Substitutions in a nanobody designed against a MaoC-like domain-containing protein

The target is a MaoC-like domain-containing protein: MPSAPIAVGDVPVFRRTVTETDMVLFAGITGDFAANHTDEEYMRRTVYGTRHVHGALVVGFMSTVAGRALEHARPDGLVPVSLGYDRIRFVRAVFPGQTLRLRYEFVTWDPEELRATATVAAFVEDELVAVGTHVVVWVPADPA

The starting nanobody, numbered sequentially along its chain, is: EVQLVESGGGLVQAGGSLRLSCVASGINVDEVWMAWYRQPPGNERDWVATISKLDIIYADSVKGRFTVSRDNAKNTLYLQMNSLEPEDTATYYCWDIDNRIWGQGTLVTVSS

Structure prediction before any mutation:
């Protein structure tokens, strides 16, 4: 029975100040030019007061912290693969100039399925802004 | 219709314990992200803990002292608060993240 591949007690963290440049690059890559992220005059008239960061970009940063958490989790010719994210919720809007901190915390391990779940969460100044469950499976590395 | 009712607040001495309850109706507490927040006197609401299914995360200020749990049969979320400090004095709220519904809050006062 294989042991859990994620080390207990060391919670990987990732920090990034999200910039307008990040939003423009993300919009350019994805095609997501919705007014919420691009139209300052429109957004000034909303409860948000200004353009806000794509929720999906925050999910992109969840992938970054997950990658850091899984960097050395390669037991016996196995590789971790993201199976998905469950129940992602955007709790508060994130604005350009804010610094995101992401945390990745192991929750469950299933040695029969070689599957783990982790809570992945994003914060601005210690306030929760996004949360979800990352589902990871270990699969054989390609044989030579 | 979603409604959340907190209870269990009161006056306690530093070092003491309290258990707060949040009874929900109109949702199943195990199907949504639920959270505890607190509002110290004269301050903004601060995040305390979040739970869904088996996922539980805590603010650094309460980790190791507070425990979130739930009873699905009673559709109730709990916050067990141990080793209470005067800085924990606040009105505590439960919050349904998915439906964006707050409870009315329950006051906890920790005396020195």
């Amino acid at each position: 029975m294989p042991s859990a591949p994620i080390a207990v007690g060391d919670v990987p963290v990732f920090r990034r100040t999200v910039t307008e440049t990040d939003m423009v690059l993300f919009a350019g890559i994805t095609g997501d030019f919705a007014a919420n992220h691009t139209d300052e005059e429109y957004m000034r008239r909303t409860v948000y007061g200004t353009r806000h960061v794509h929720g999906a970009l925050v999910v992109g940063f969840m992938s970054t912290v997950a990658g850091r958490a899984l960097e050395h989790a390669r037991p016996d010719g196995l590789v971790p693969v993201s199976l998905g994210y469950d129940r992602i919720r955007f709790v508060r809007a994130v604005f350009p100039g804010q610094t995101l901190r992401l945390r990745y915390e192991f929750v469950t391990w299933d040695p029969e399925e070689l599957r783990a779940t982790a809570t992945v969460a994003a914060f601005v100044e210690d306030e929760l802004v996004a949360v979800g469950t990352h589902v990871v499976v270990w699969v054989p590395a390609d044989p030579a | 219709e979603v409604q959340l009712v907190e209870s269990g607040g009161g006056l306690v001495q530093a070092g003491g314990s309290l258990r707060l309850s949040c009874v929900a109706s109109g949702i199943n507490v195990d199907e949504v992200w639920m959270a505890w927040y607190r509002q110290p006197p004269g301050n903004e609401r601060d995040w305390v803990a979040t739970i869904s299914k088996l996922d539980i995360i805590y603010a650094d200020s309460v980790k190791g002292r507070f425990t979130v749990s739930r009873d699905n049969a009673k559709n109730t979320l709990y916050l067990q608060m141990n080793s209470l400090e005067p800085e924990d004095t606040a009105t505590y709220y439960c919050w349904d993240i998915d439906n964006r519904i707050w409870g009315q809050g329950t006051l906890v006062t920790v005396s020195s």

Every structure and binding outcome described here is computed, and none has been measured.

With D55E/R100G, the binder is predicted to hold the target far less tightly. In the parent sequence, the best design so far, D55 of CDR2 hydrogen-bonds to the target strand residues T119 and T133, while R100 of CDR3 only grazes target F90 and V91. The variant cannot be placed reliably, so contacts do not show whether the longer acid or the flexible glycine is responsible.

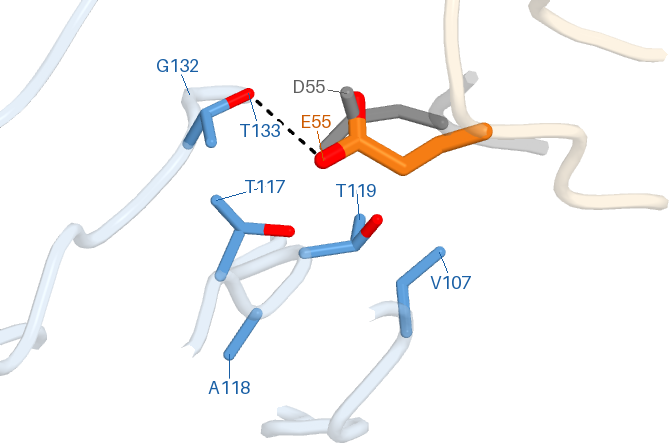
D55E near target T119 and T133, with the old side chain in gray, the new one in orange and target residues in blue. Here and below, any dashes link polar atoms that lie close in one sampled model; the text follows the consensus of the predictions, so the two can differ.

The D55T/D98N variant is a far weaker predicted binder than the parent sequence. Threonine shortens the reach of position 55, and asparagine removes the charge with which D98, in CDR3, forms a salt bridge to target R89. Either loss could matter, but the modelled complex is too uncertain to tell.

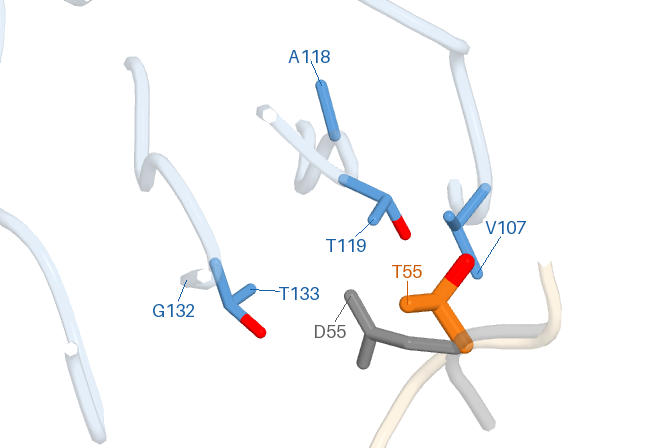
D55T near target T119 and T133, with the variant laid onto the earlier design's pose.

Relative to the parent sequence, E31R/S52P greatly weakens the computed association. E31 in CDR1 hydrogen-bonds through its backbone to target R87, which S52 in CDR2 lightly touches. No dependable binding mode emerges, so repulsion between arginines and distortion of CDR2 by proline remain conjectures.

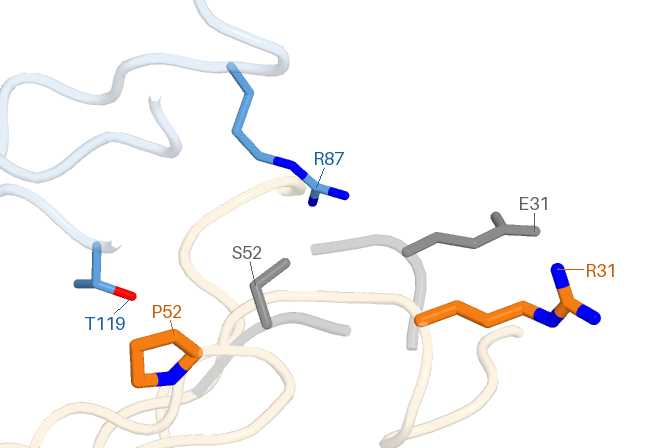
E31R/S52P with target R87 and T119.

With T50L/D98E, the predicted association deteriorates sharply. L50 in CDR2 rests against target L128 as threonine does, and E98 forms salt bridges to target R87 as well as R89. Elsewhere, new contacts appear with target R103 and E105, but binder W33 loses its packing against target R89, and binder W47 its backbone hydrogen bond to target E127. The larger side chains may shift the binder at a cost that extra salt bridges do not repay.

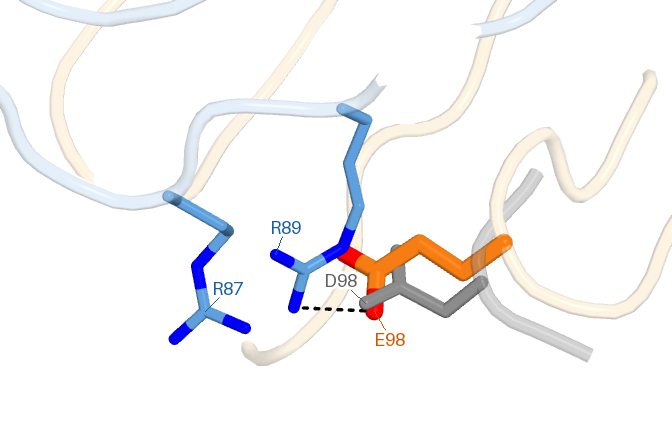
D98E with target R87 and R89.

With S52T/I57S, the binder is expected to bind much less tightly. I57 in CDR2 sits at the edge of a largely nonpolar target patch that includes A121, F123, L128 and V131. Serine plausibly suits that patch poorly, but threonine also adds a branch near target R87, and the variant has no reliable placement to interpret.

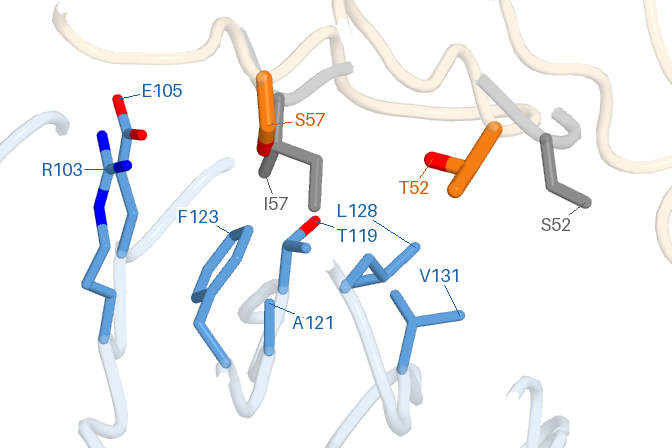
S52T/I57S with target A121, F123, L128 and V131.

Set against the parent sequence, I57T/R100K is a far weaker binder in the prediction, and its position on the target is unresolved. Lysine preserves the charge at position 100, whereas threonine again brings a hydroxyl to the nonpolar patch. This hints that position 57 needs a hydrophobic side chain, although neither trial changes it alone.

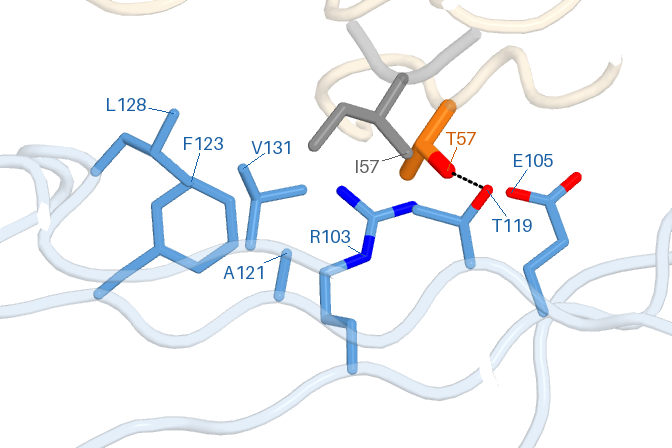
I57T with target A121, F123, L128 and V131.

L54F/R100E leaves the predicted association about where it was. F54 in CDR2 lies against target V107 and T108, which leucine only brushes, and E100 makes no lasting contact. Binder W47 gains packing with target E127, while binder W33 loses it with target R89. These changes may cancel, and the starting design remains the parent sequence.

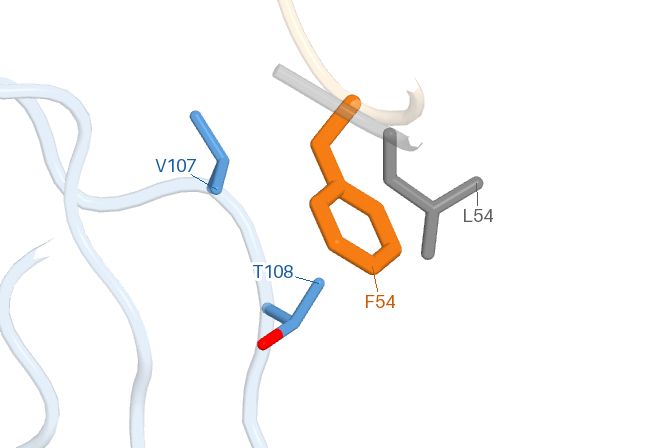
L54F with target V107 and T108.

With S52F/L54V, the modelled association improves. Two marginal CDR2 contacts become closer ones, as F52 settles against target R87 and V54 against target V107. An aromatic ring offers arginine a broad face that serine lacks, and the two valines make a natural hydrophobic pair. Their contributions cannot be separated, and both substitutions enter the parent sequence.

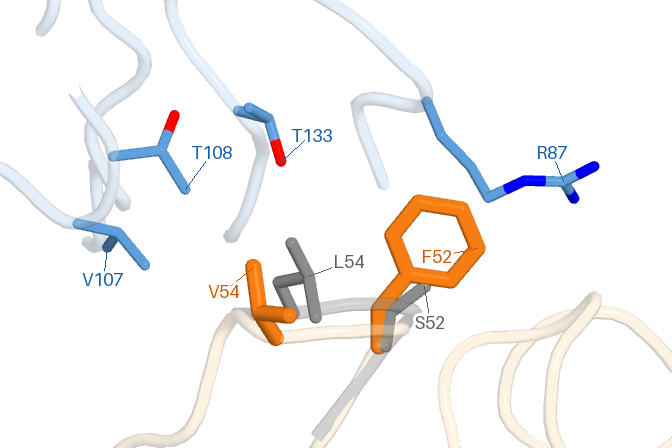
S52F/L54V with target R87, V107 and T108.

With I97T/R100Y, the binder is predicted to bind less tightly than this new parent sequence. I97 in CDR3 packs against target R89 and V91, which the smaller, more polar threonine scarcely reaches. Y100 retains the hydrogen bond that R100 now makes to the backbone of target F90, so the lost packing is the likelier explanation.

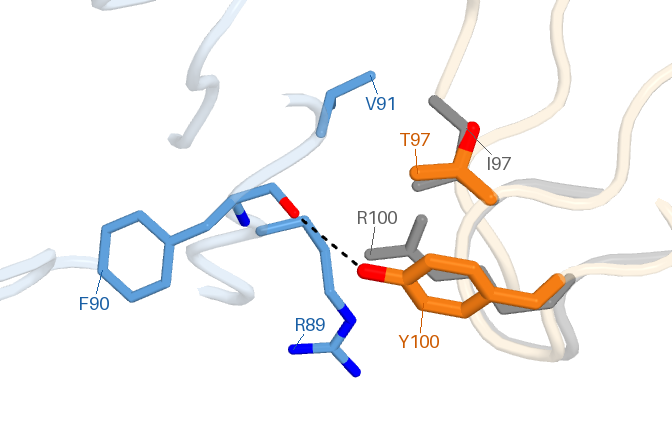
I97T/R100Y with target R89, F90 and V91.

The I97F/D98Y variant is computed to be a far weaker binder. In the parent sequence, D98 pairs with both target R87 and R89, next to the packing of I97. Tyrosine removes that charge, and two adjacent rings may crowd the target loop, though the variant yields no trustworthy complex in which to check this.

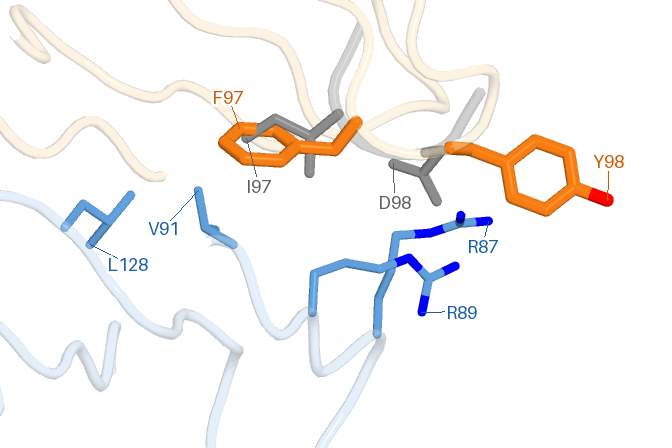
I97F/D98Y near target R87, R89 and V91, with the variant laid onto the earlier design's pose.

Relative to the parent sequence, F52L/D55T weakens the predicted association. L52 still meets target R87, but T55 hydrogen-bonds only to target T119, giving up T133. The binder also loses the packing of W33 on target R87 and of V54 on target V107, along with the bond from R100 to target F90. The pair seems to loosen the interface beyond the substituted sites.

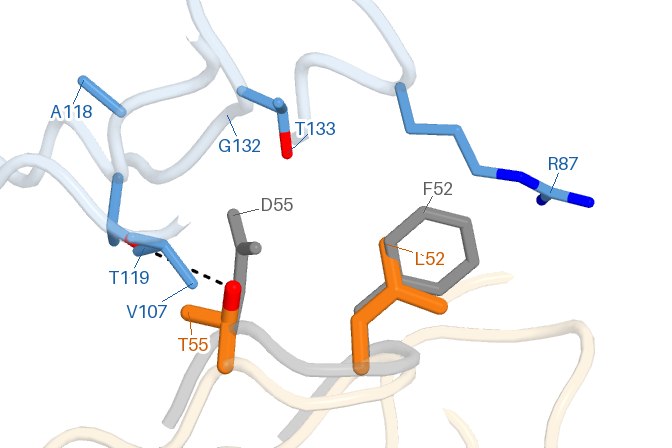
F52L/D55T with target R87, T119 and T133.

With F52Y/K53G, the computed association seems to hold. Y52 keeps a ring against target R87 and adds a hydrogen bond to it, while position 53 in CDR2 has no persistent contact as lysine or glycine. The new bond may be worth little, or glycine's flexibility may offset it. Neither substitution is carried forward.

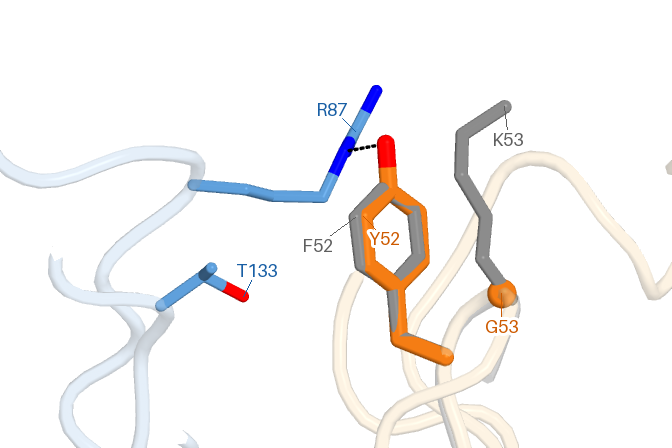
F52Y/K53G with target R87 and T133.

With E31I/Y58H, the binder is expected to hold the target less tightly. Position 31 keeps its backbone hydrogen bond to target R87, and position 58 in CDR2 remains in only glancing contact with target R103. The contacts do not explain the decline.

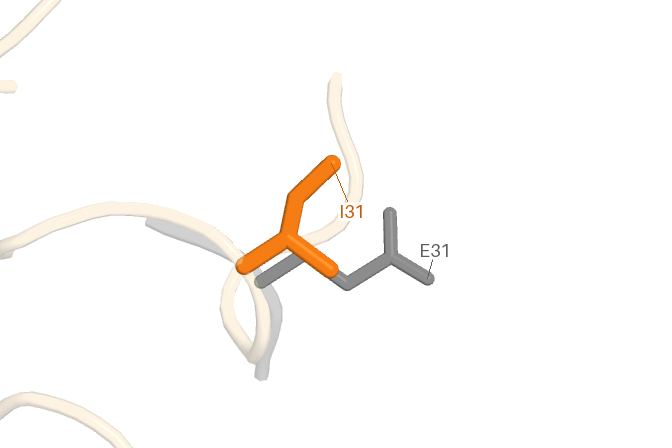
E31I, with no target residue close enough to be drawn.

Set against the parent sequence, V54L/I57V is a stronger predicted binder. Where I57 leans on target T119, V57 packs against target A121 and F123, suggesting that a smaller side chain fits this patch well provided it stays nonpolar. The restored L54 only skims target V107 and T108. In the framework, W47 gains packing with target E127 and D60 a backbone hydrogen bond to target D126, although R100 in CDR3 loses its bond to target F90. This variant becomes the parent sequence.

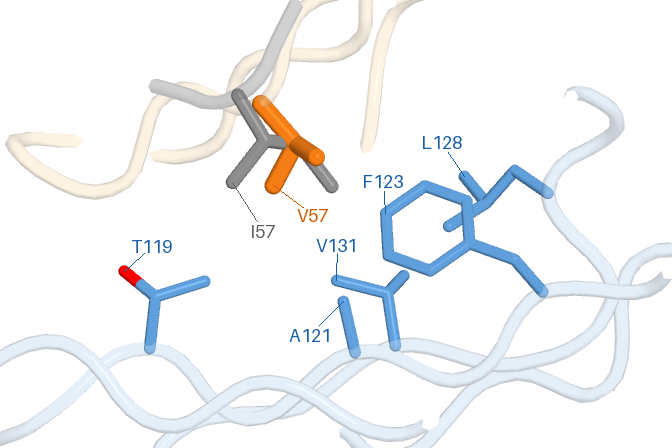
I57V with target T119, A121 and F123.

F52Y/D55Q strengthens the modelled association. Y52 lies against target R87 as phenylalanine does, though binder W33 loses its packing there. Q55 keeps the hydrogen bonds to target T119 and T133, adds one to the backbone of target G132 and reaches target V107. A longer, neutral amide that both donates and accepts hydrogen bonds may suit these strands, and glutamate, tried earlier, offers the length without the donor. The new contacts point to Q55, but no trial isolates it, and both substitutions are kept.

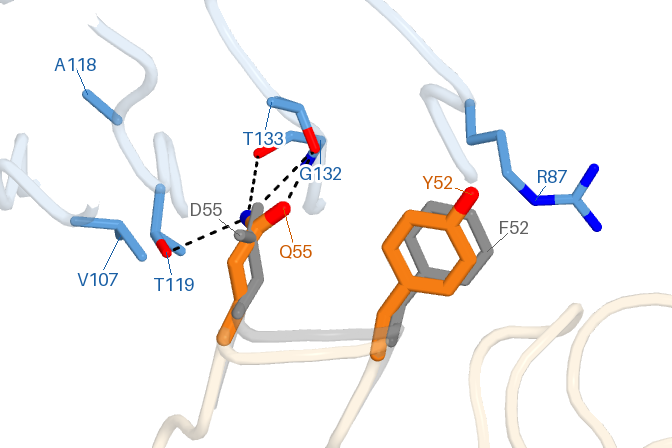
F52Y/D55Q with target R87, V107, T119, G132 and T133.

With V32I/Y52W, the predicted association deteriorates. I32 in CDR1 presses on target R87, which valine hardly touches, and W52 extends across target D86 and R87. Binder Q55, however, trades its hydrogen bond to target T133 for bonds to target T117 and the T119 backbone. Framework W47 loses its packing with target E127, and framework S61 its backbone bond to target D126. The added bulk may pull the binder away from these contacts, and the parent sequence stands.

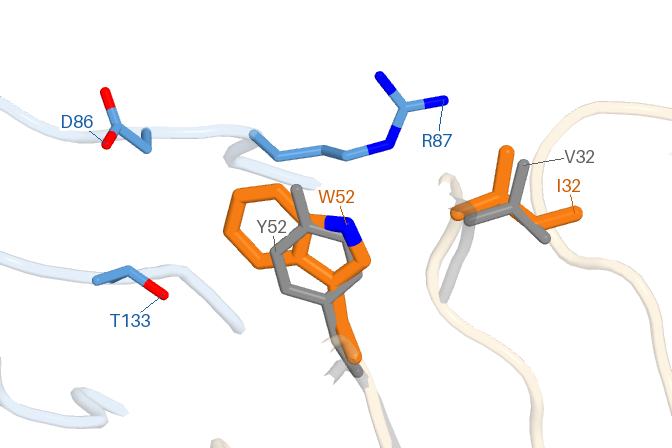
V32I/Y52W with target D86, R87 and T133.

The best design overall carries S52Y/D55Q/I57V and is predicted, with a confidently modelled interface, to bind far better than the starting nanobody: EVQLVESGGGLVQAGGSLRLSCVASGINVDEVWMAWYRQPPGNERDWVATIYKLQIVYADSVKGRFTVSRDNAKNTLYLQMNSLEPEDTATYYCWDIDNRIWGQGTLVTVSS

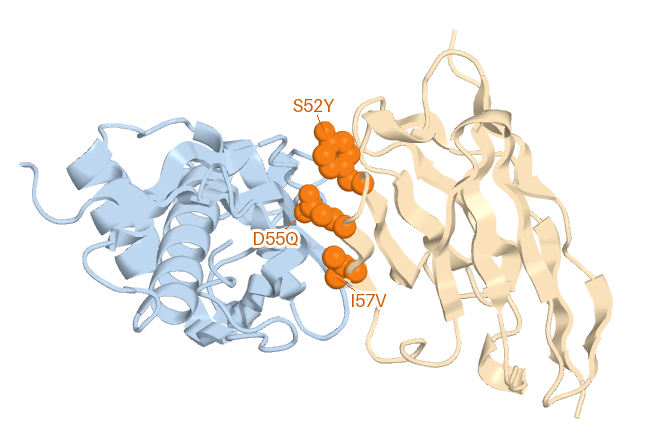
The whole final complex, with the target in pale blue, the binder in pale orange and the side chains that differ from the start as orange spheres.

The predictions favor a binder that meets the target's R87 to V91 loop with both packing and charge: phenylalanine or tyrosine at position 52, isoleucine at 97 and aspartate at 98, supported by the unchanged W33 and W95. Along the target strands, they favor glutamine at binder position 55 to link target T119, G132 and T133, and a compact hydrophobic residue such as valine at 57 against target F123. Binder W47 and T50 cover target L128, while framework D60 and S61 hydrogen-bond to target D126.

The predictions disfavor variants with small polar residues at binder positions 57 or 97, threonine or glutamate at 55, or any of the replacements tried for E31 and D98. Extra bulk, as in T50L/D98E and V32I/Y52W, can add local contacts while displacing others and lowering predicted affinity. Because every trial changes two residues, each of these preferences is an inference from paired substitutions.